# Side-chain swaps in an antibody against a phage tail assembly protein

Our target was a phage tail assembly protein from Alcaligenaceae, possibly a single domain of it: MSDLDEDLFVSPEVIRRPVKLGDGKEREFHFRRYSGAVYSAHLAAAASRNPDVRETAIPHLVAASLCDEDGEPVLSVASACRLKPVVLAAFYTVVRELNEPRSEAAEKKA

Our starting binder was this antibody Fv: VH: QVQLVQSGAEVKKPGSSVKVSCKASGGTFTKLAIHWVRQAPGQGLEWIGRIKPKSGTANYNQKFKGRATITADKSTSTAYMELSSLRSEDTAVYYCARVDRSLEYAFAYWGQGTLVTVSS VL: QIQLTQSPSSLSASVGDRVTITCSASSSVQFLYWYQQKPGKAPKAWIYYVSYLVSGVPSRFSGSGSGTDYTLTISSLQPEDFATYYCQQGEILPRTFGGGTKVEIK

Predicted complex (target, then binder):
């Protein structure tokens, strides 16, 4: 554990981003990078045979990343599932930009 | 290493107020919220509220809104929880706790607890 | 607010027994934690984010679950495991706890 570079671990940084909510308005929200534990839970949900579990896959990531100015969660998975589609998509766009590695998109040359 | 040290036990009369302190050491006082939790004798845990020491912003369980006041003093690295209009059912051990980001904001650090006894 | 219901409220078990404690949430959560508390002491963080053991927690402990239904399991109960266990959600404020499960020696 202490043998690995600290840069390999998720940053505690809280990042402020304007989000376009689909009504023409921009509002400021706070986000953090989610951990490998959250990412694993997301993958497990996405791979579930249960459609009720599968629907939580993106909400897991959004709920884990959207936070207050100190990084504590402000949105439950259940509430993320009830967001308007346009709002969920807008949050998810920011979450992907902050958390998804750039090199994954180029991995297979698709 | 994070340590939270609380003020000593108190005996109070109904209708009075109590102010419990929680001194933090071994970390950056302003980076993470300090939460307050109580436990009545023989009973479970109940969240009272939290303070964000950097901004001074507090959030409260609605059950305690109007009676609880949570503050922080950056110069002494100390958080305070004050509960007013005390009743016998407020008899409990009061804990401060601090979250840890690496544990997904679980309450990783707890004070030793402060017994507040409310009796006539 | 999210209500957590623990079951059972208490149990009696022998050293070596397999013990299972359940925690049911009123709505879907992912920030689900477990704490161990011994008499006269503050709770200790025990399991975080459903299934991850806090450093120093013995491997006989495990957590599982998703959505609204979660469990803490002790595969082979040891003398030092007799305590009260609480689940907690950190999904939204107010943070809420289950009612606790007291594990007692039989």

Let's begin with the site. The target offered an acidic loop, including D68, E69, D70 and E72, that ran on through P73 and S76. Around it lay loop residues P12, R32 and S35, and helices carrying A37, V38, A41, H60, A64, V77 and A78.

Every structure and binding effect here was predicted by computation, and none was measured. Numbering runs sequentially along each chain. Each mutant was built on, and compared with, the best design so far, which I'll call the template.

## Light-chain G90V

With light-chain G90V, predicted affinity was far lower. This CDR-L3 glycine had only grazed target P73, and the mutant gave no reliable pose. Perhaps the loop needed glycine's small size or backbone freedom.

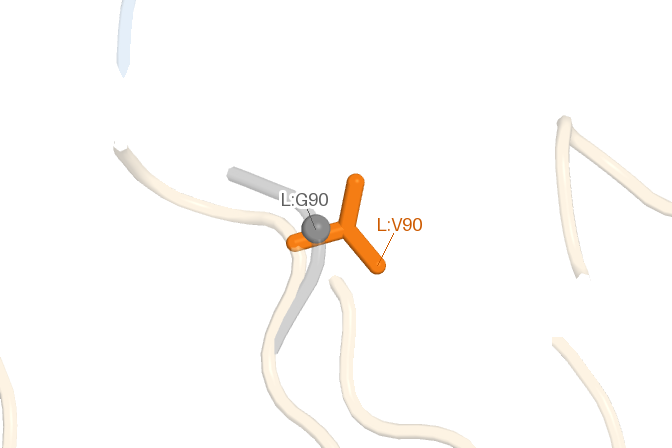
Light-chain G90V, with the old side chain gray and the new one orange; target residues, blue elsewhere, are too distant to be drawn. Each close-up shows one of several predicted models, with close polar atoms joined by dashes; the text follows the consensus of the predictions, so the two can differ.

## Light-chain I92K

Light-chain I92K made a much poorer predicted binder. In CDR-L3, isoleucine had rested against target S76, whereas the lysine mutant could not be placed with confidence. A flexible, charged chain may have been a poor substitute for compact, nonpolar packing.

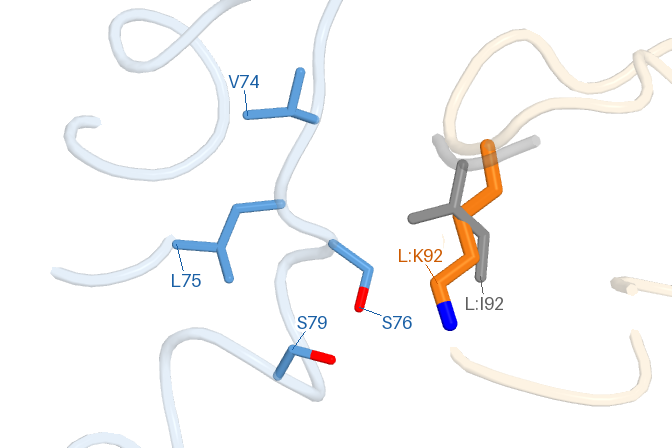
Light-chain I92K beside target V74, L75, S76 and S79.

## Light-chain S27L

Light-chain S27L left predicted affinity about the same. Serine and leucine alike just brushed target A78 from CDR-L1, so the added bulk apparently found little to grip. The template kept its serine.

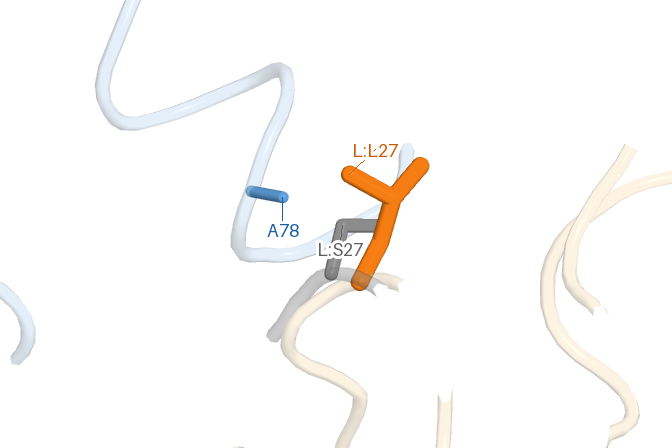
Light-chain S27L beside target A78.

## Heavy-chain L32S

Heavy-chain L32S was computed to be favorable, and this mutant became the template. The CDR-H1 leucine had made no lasting target contact. Serine lightly touched target D70, and heavy-chain V99 now packed against target E72. A small polar residue may have let this region settle against the acidic loop.

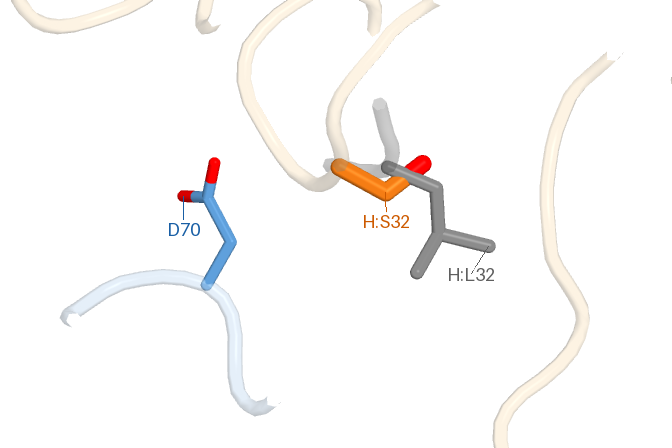
Heavy-chain L32S beside target D70.

## Light-chain Q30Y

Predicted affinity was much lower after light-chain Q30Y. From CDR-L1, glutamine had hydrogen-bonded to the backbone of target H60 while lying against H60 and V77. Tyrosine yielded no dependable complex, plausibly because a rigid ring could not reproduce that bond in the same space.

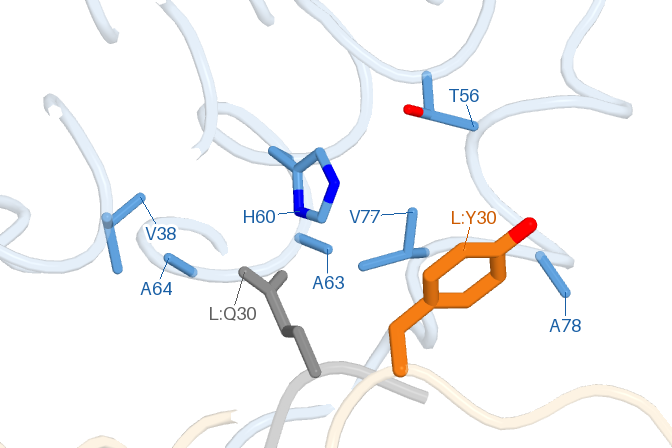
Light-chain Q30Y among target residues including H60, A64 and V77.

## Light-chain Y49L

The light-chain Y49L swap was computed to be strongly unfavorable. This CDR-L2 tyrosine had covered the target's helical patch of A37, V38 and A41. With leucine the pose was uncertain, which suggests that nonpolar character alone could not replace the broad ring.

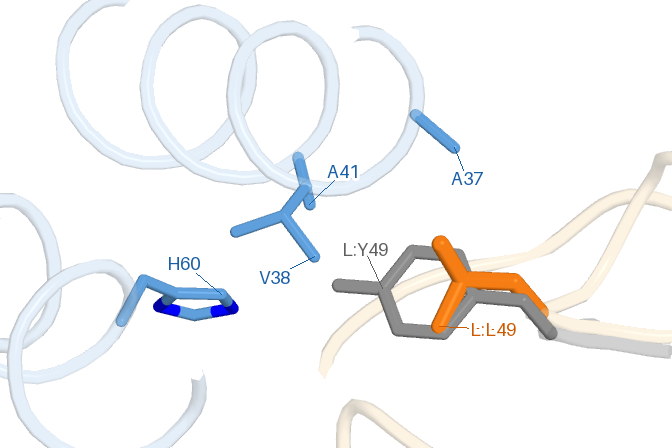
Light-chain Y49L with target A37, V38, A41 and H60.

## Light-chain F31E

Light-chain F31E gave a far poorer predicted binder. The CDR-L1 phenylalanine had pressed against target A64 and P73, and no convincing arrangement emerged with glutamate. Burying a charge against those nonpolar side chains would probably be costly.

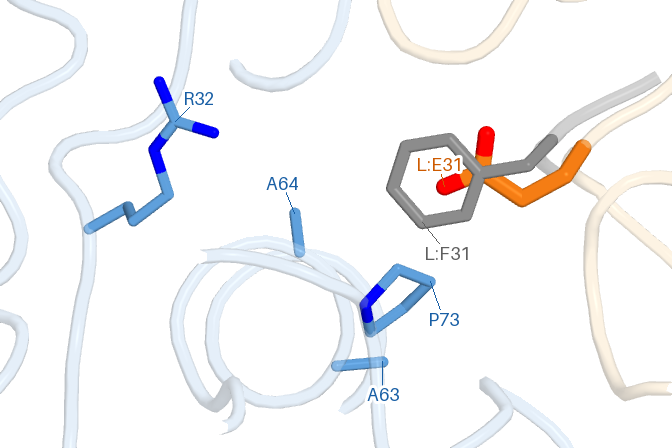
Light-chain F31E with target R32, A63, A64 and P73.

## Heavy-chain E104W

For heavy-chain E104W, predicted affinity was sharply lower. Consider what this CDR-H3 glutamate had supplied: a salt bridge to target R32 and a hydrogen bond to target S35. Bulky, neutral tryptophan cannot form that bridge, which may explain why its complex remained unresolved.

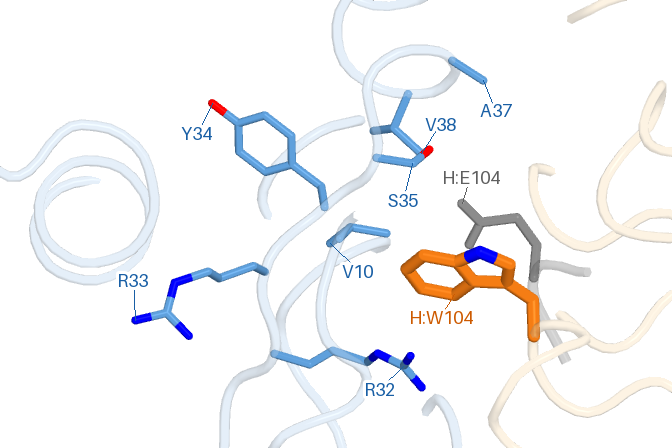
Heavy-chain E104W among target residues including R32, Y34 and S35.

## Heavy-chain A33F

Heavy-chain A33F was a poorer predicted binder. The CDR-H1 alanine had skimmed target D70 and E72, and phenylalanine added only a glancing touch on D68. Heavy-chain K52 gained a salt bridge to target D70, but heavy-chain V99 lost its packing on target E72. The ring seemingly disturbed its neighbors without packing well itself.

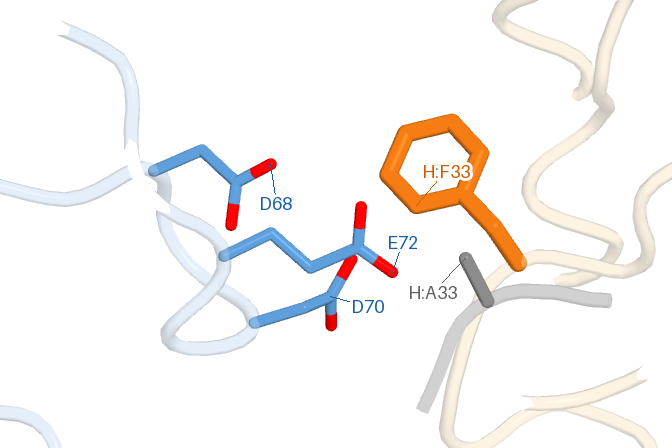
Heavy-chain A33F facing target D68, D70 and E72.

## Heavy-chain A33Y

Heavy-chain A33Y was computed to be highly unfavorable. Alanine's light contact with target D70 and E72 gave way to an unreliable pose. Taken with phenylalanine, this suggested little room for a ring beside the acidic loop, and alanine stayed.

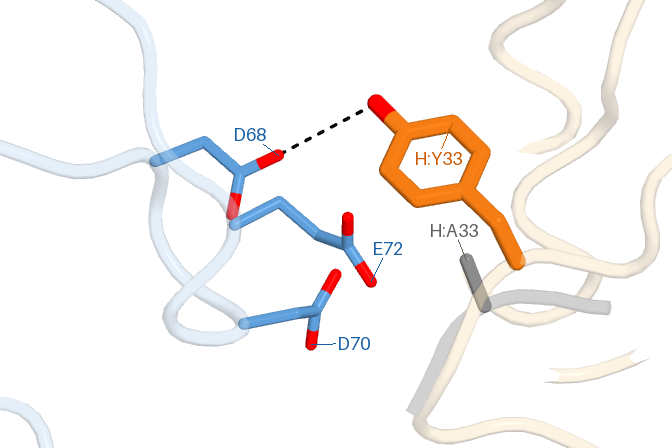
Heavy-chain A33Y facing target D68, D70 and E72.

## Light-chain E91D

Predicted affinity was higher with light-chain E91D, and the swap was carried forward. In CDR-L3, glutamate had packed against target S76 and hydrogen-bonded to the backbone of V77. The shorter aspartate kept the charge and the packing but lost that bond, so the contacts did not explain the gain.

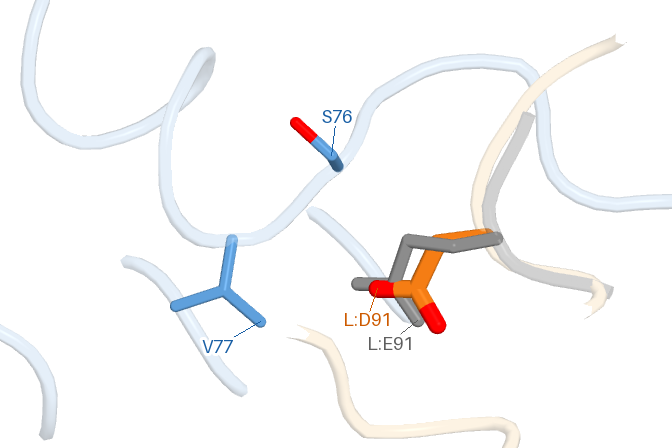
Light-chain E91D beside target S76 and V77.

## Heavy-chain R101K

Heavy-chain R101K produced a better predicted binder, which became the template. By this stage, the CDR-H3 arginine had lain against target P12 and hydrogen-bonded to the backbones of P12 and D70. Lysine, also positive, retained just the P12 packing. Why that helped was not evident from the contacts.

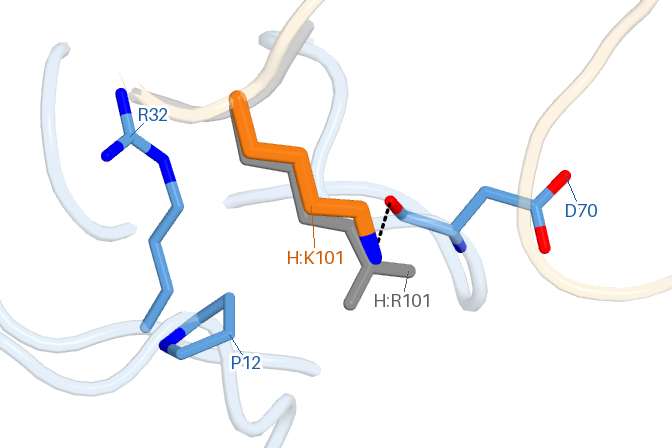
Heavy-chain R101K with target P12, R32 and D70.

## Heavy-chain Y105T

The heavy-chain Y105T mutant had lower predicted affinity. Tyrosine had stretched from CDR-H3 across target R32, G71 and E72, while threonine reached only E72. Heavy-chain K101 gained a backbone hydrogen bond with target R32, but heavy-chain E104 lost its salt bridge there. The larger side chain may have helped hold R32 in position.

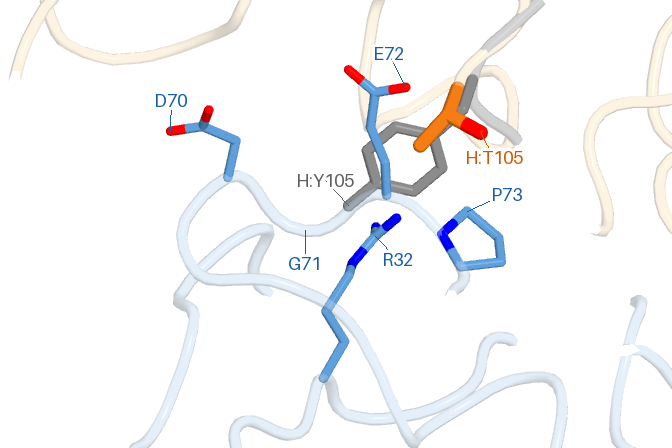
Heavy-chain Y105T with target R32 and D70 through P73.

## Heavy-chain Y105M

Heavy-chain Y105M was computed to be roughly neutral. Methionine preserved tyrosine's packing on target R32, G71 and E72, and heavy-chain V99 picked up contact with E72. Set beside threonine, this suggested that reach mattered more here than aromaticity. The template retained tyrosine.

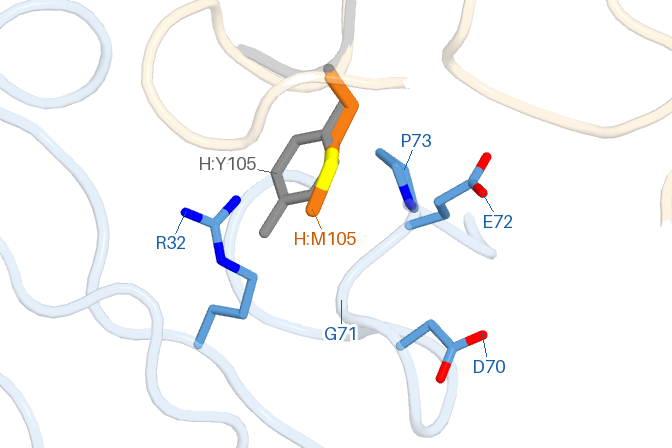
Heavy-chain Y105M with target R32 and D70 through P73.

## Light-chain D91T

With light-chain D91T, we had a much poorer predicted binder. Aspartate had sat against target S76, and threonine left no trustworthy pose to inspect. Both acids had supported a complex, so the lost charge or threonine's branching may have been responsible.

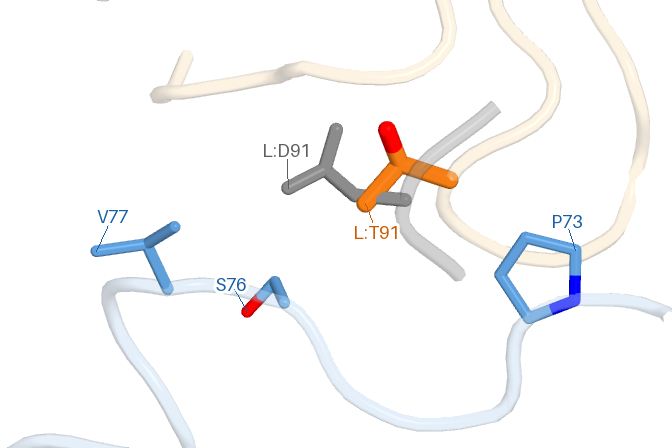
Light-chain D91T beside target P73, S76 and V77.

## Heavy-chain K52M

Heavy-chain K52M gave higher predicted affinity and entered the template. The CDR-H2 lysine had lain along target D68, E69 and D70, with a salt bridge to D68. Methionine kept the packing without the bridge, and heavy-chain S55 gained a backbone hydrogen bond with target E69. Why would losing a positive charge help beside an acidic loop? Possibly the bridge had not repaid the cost of stripping water from lysine.

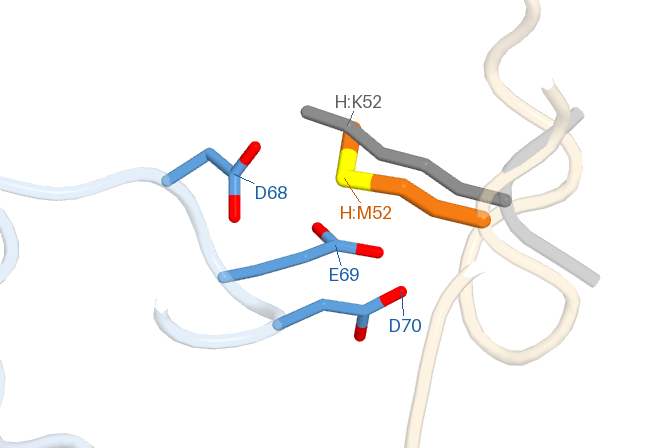
Heavy-chain K52M against target D68, E69 and D70.

## Light-chain Y49N

Light-chain Y49N was computed to be very unfavorable. Tyrosine had still covered target A37, V38 and A41, while the asparagine mutant's placement was doubtful. A polar and a nonpolar replacement had both fared badly, pointing to a likely need for the ring's surface.

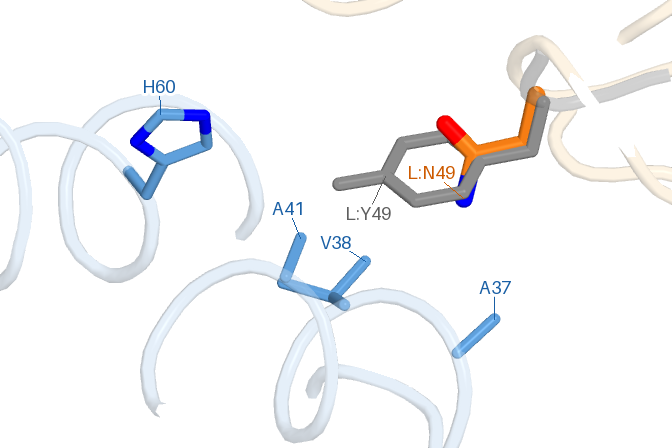
Light-chain Y49N, laid onto the template's pose, with target A37, V38, A41 and H60.

## Heavy-chain L32S/K52M/R101K with light-chain E91D

The best design overall combined heavy-chain L32S/K52M/R101K with light-chain E91D. It was a far better predicted binder than the start, and its interface was modelled with confidence.

Its sequence was: VH: QVQLVQSGAEVKKPGSSVKVSCKASGGTFTKSAIHWVRQAPGQGLEWIGRIMPKSGTANYNQKFKGRATITADKSTSTAYMELSSLRSEDTAVYYCARVDKSLEYAFAYWGQGTLVTVSS VL: QIQLTQSPSSLSASVGDRVTITCSASSSVQFLYWYQQKPGKAPKAWIYYVSYLVSGVPSRFSGSGSGTDYTLTISSLQPEDFATYYCQQGDILPRTFGGGTKVEIK

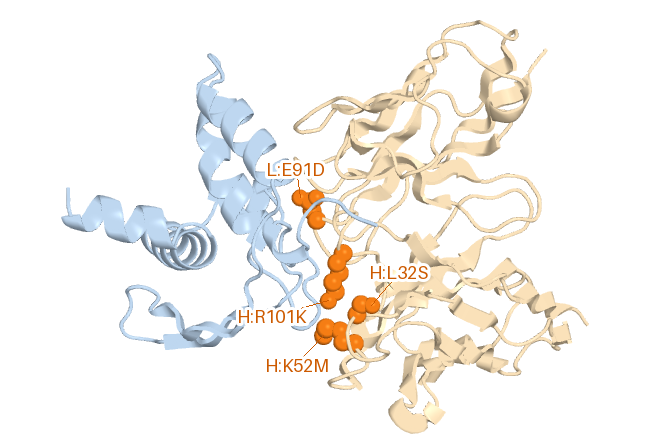
The whole final complex, with the target pale blue, the binder pale orange, and heavy-chain L32S/K52M/R101K and light-chain E91D as orange spheres.

## What this target wanted from a binder

So what should you take away? On the light chain, the predictions favored aromatic rings at F31 and Y49 over the target's small nonpolar residues, and Q30 for its bond to the target backbone. In CDR-L3, they favored tiny G90, a short acid at 91 and nonpolar I92.

On the heavy chain, they favored acidic E104 opposite target R32, a side chain with the reach of tyrosine or methionine at 105, and lysine over arginine at 101. Facing the acidic loop, they preferred small residues at heavy-chain 32 and 33 and methionine at 52. Heavy-chain R50 and light-chain R95 supplied salt bridges to that loop, though neither was varied.

The predictions argued against rings at heavy-chain 33 and 104 or light-chain 30, charges at light-chain 31 and 92, and much smaller side chains at light-chain 49 or heavy-chain 105.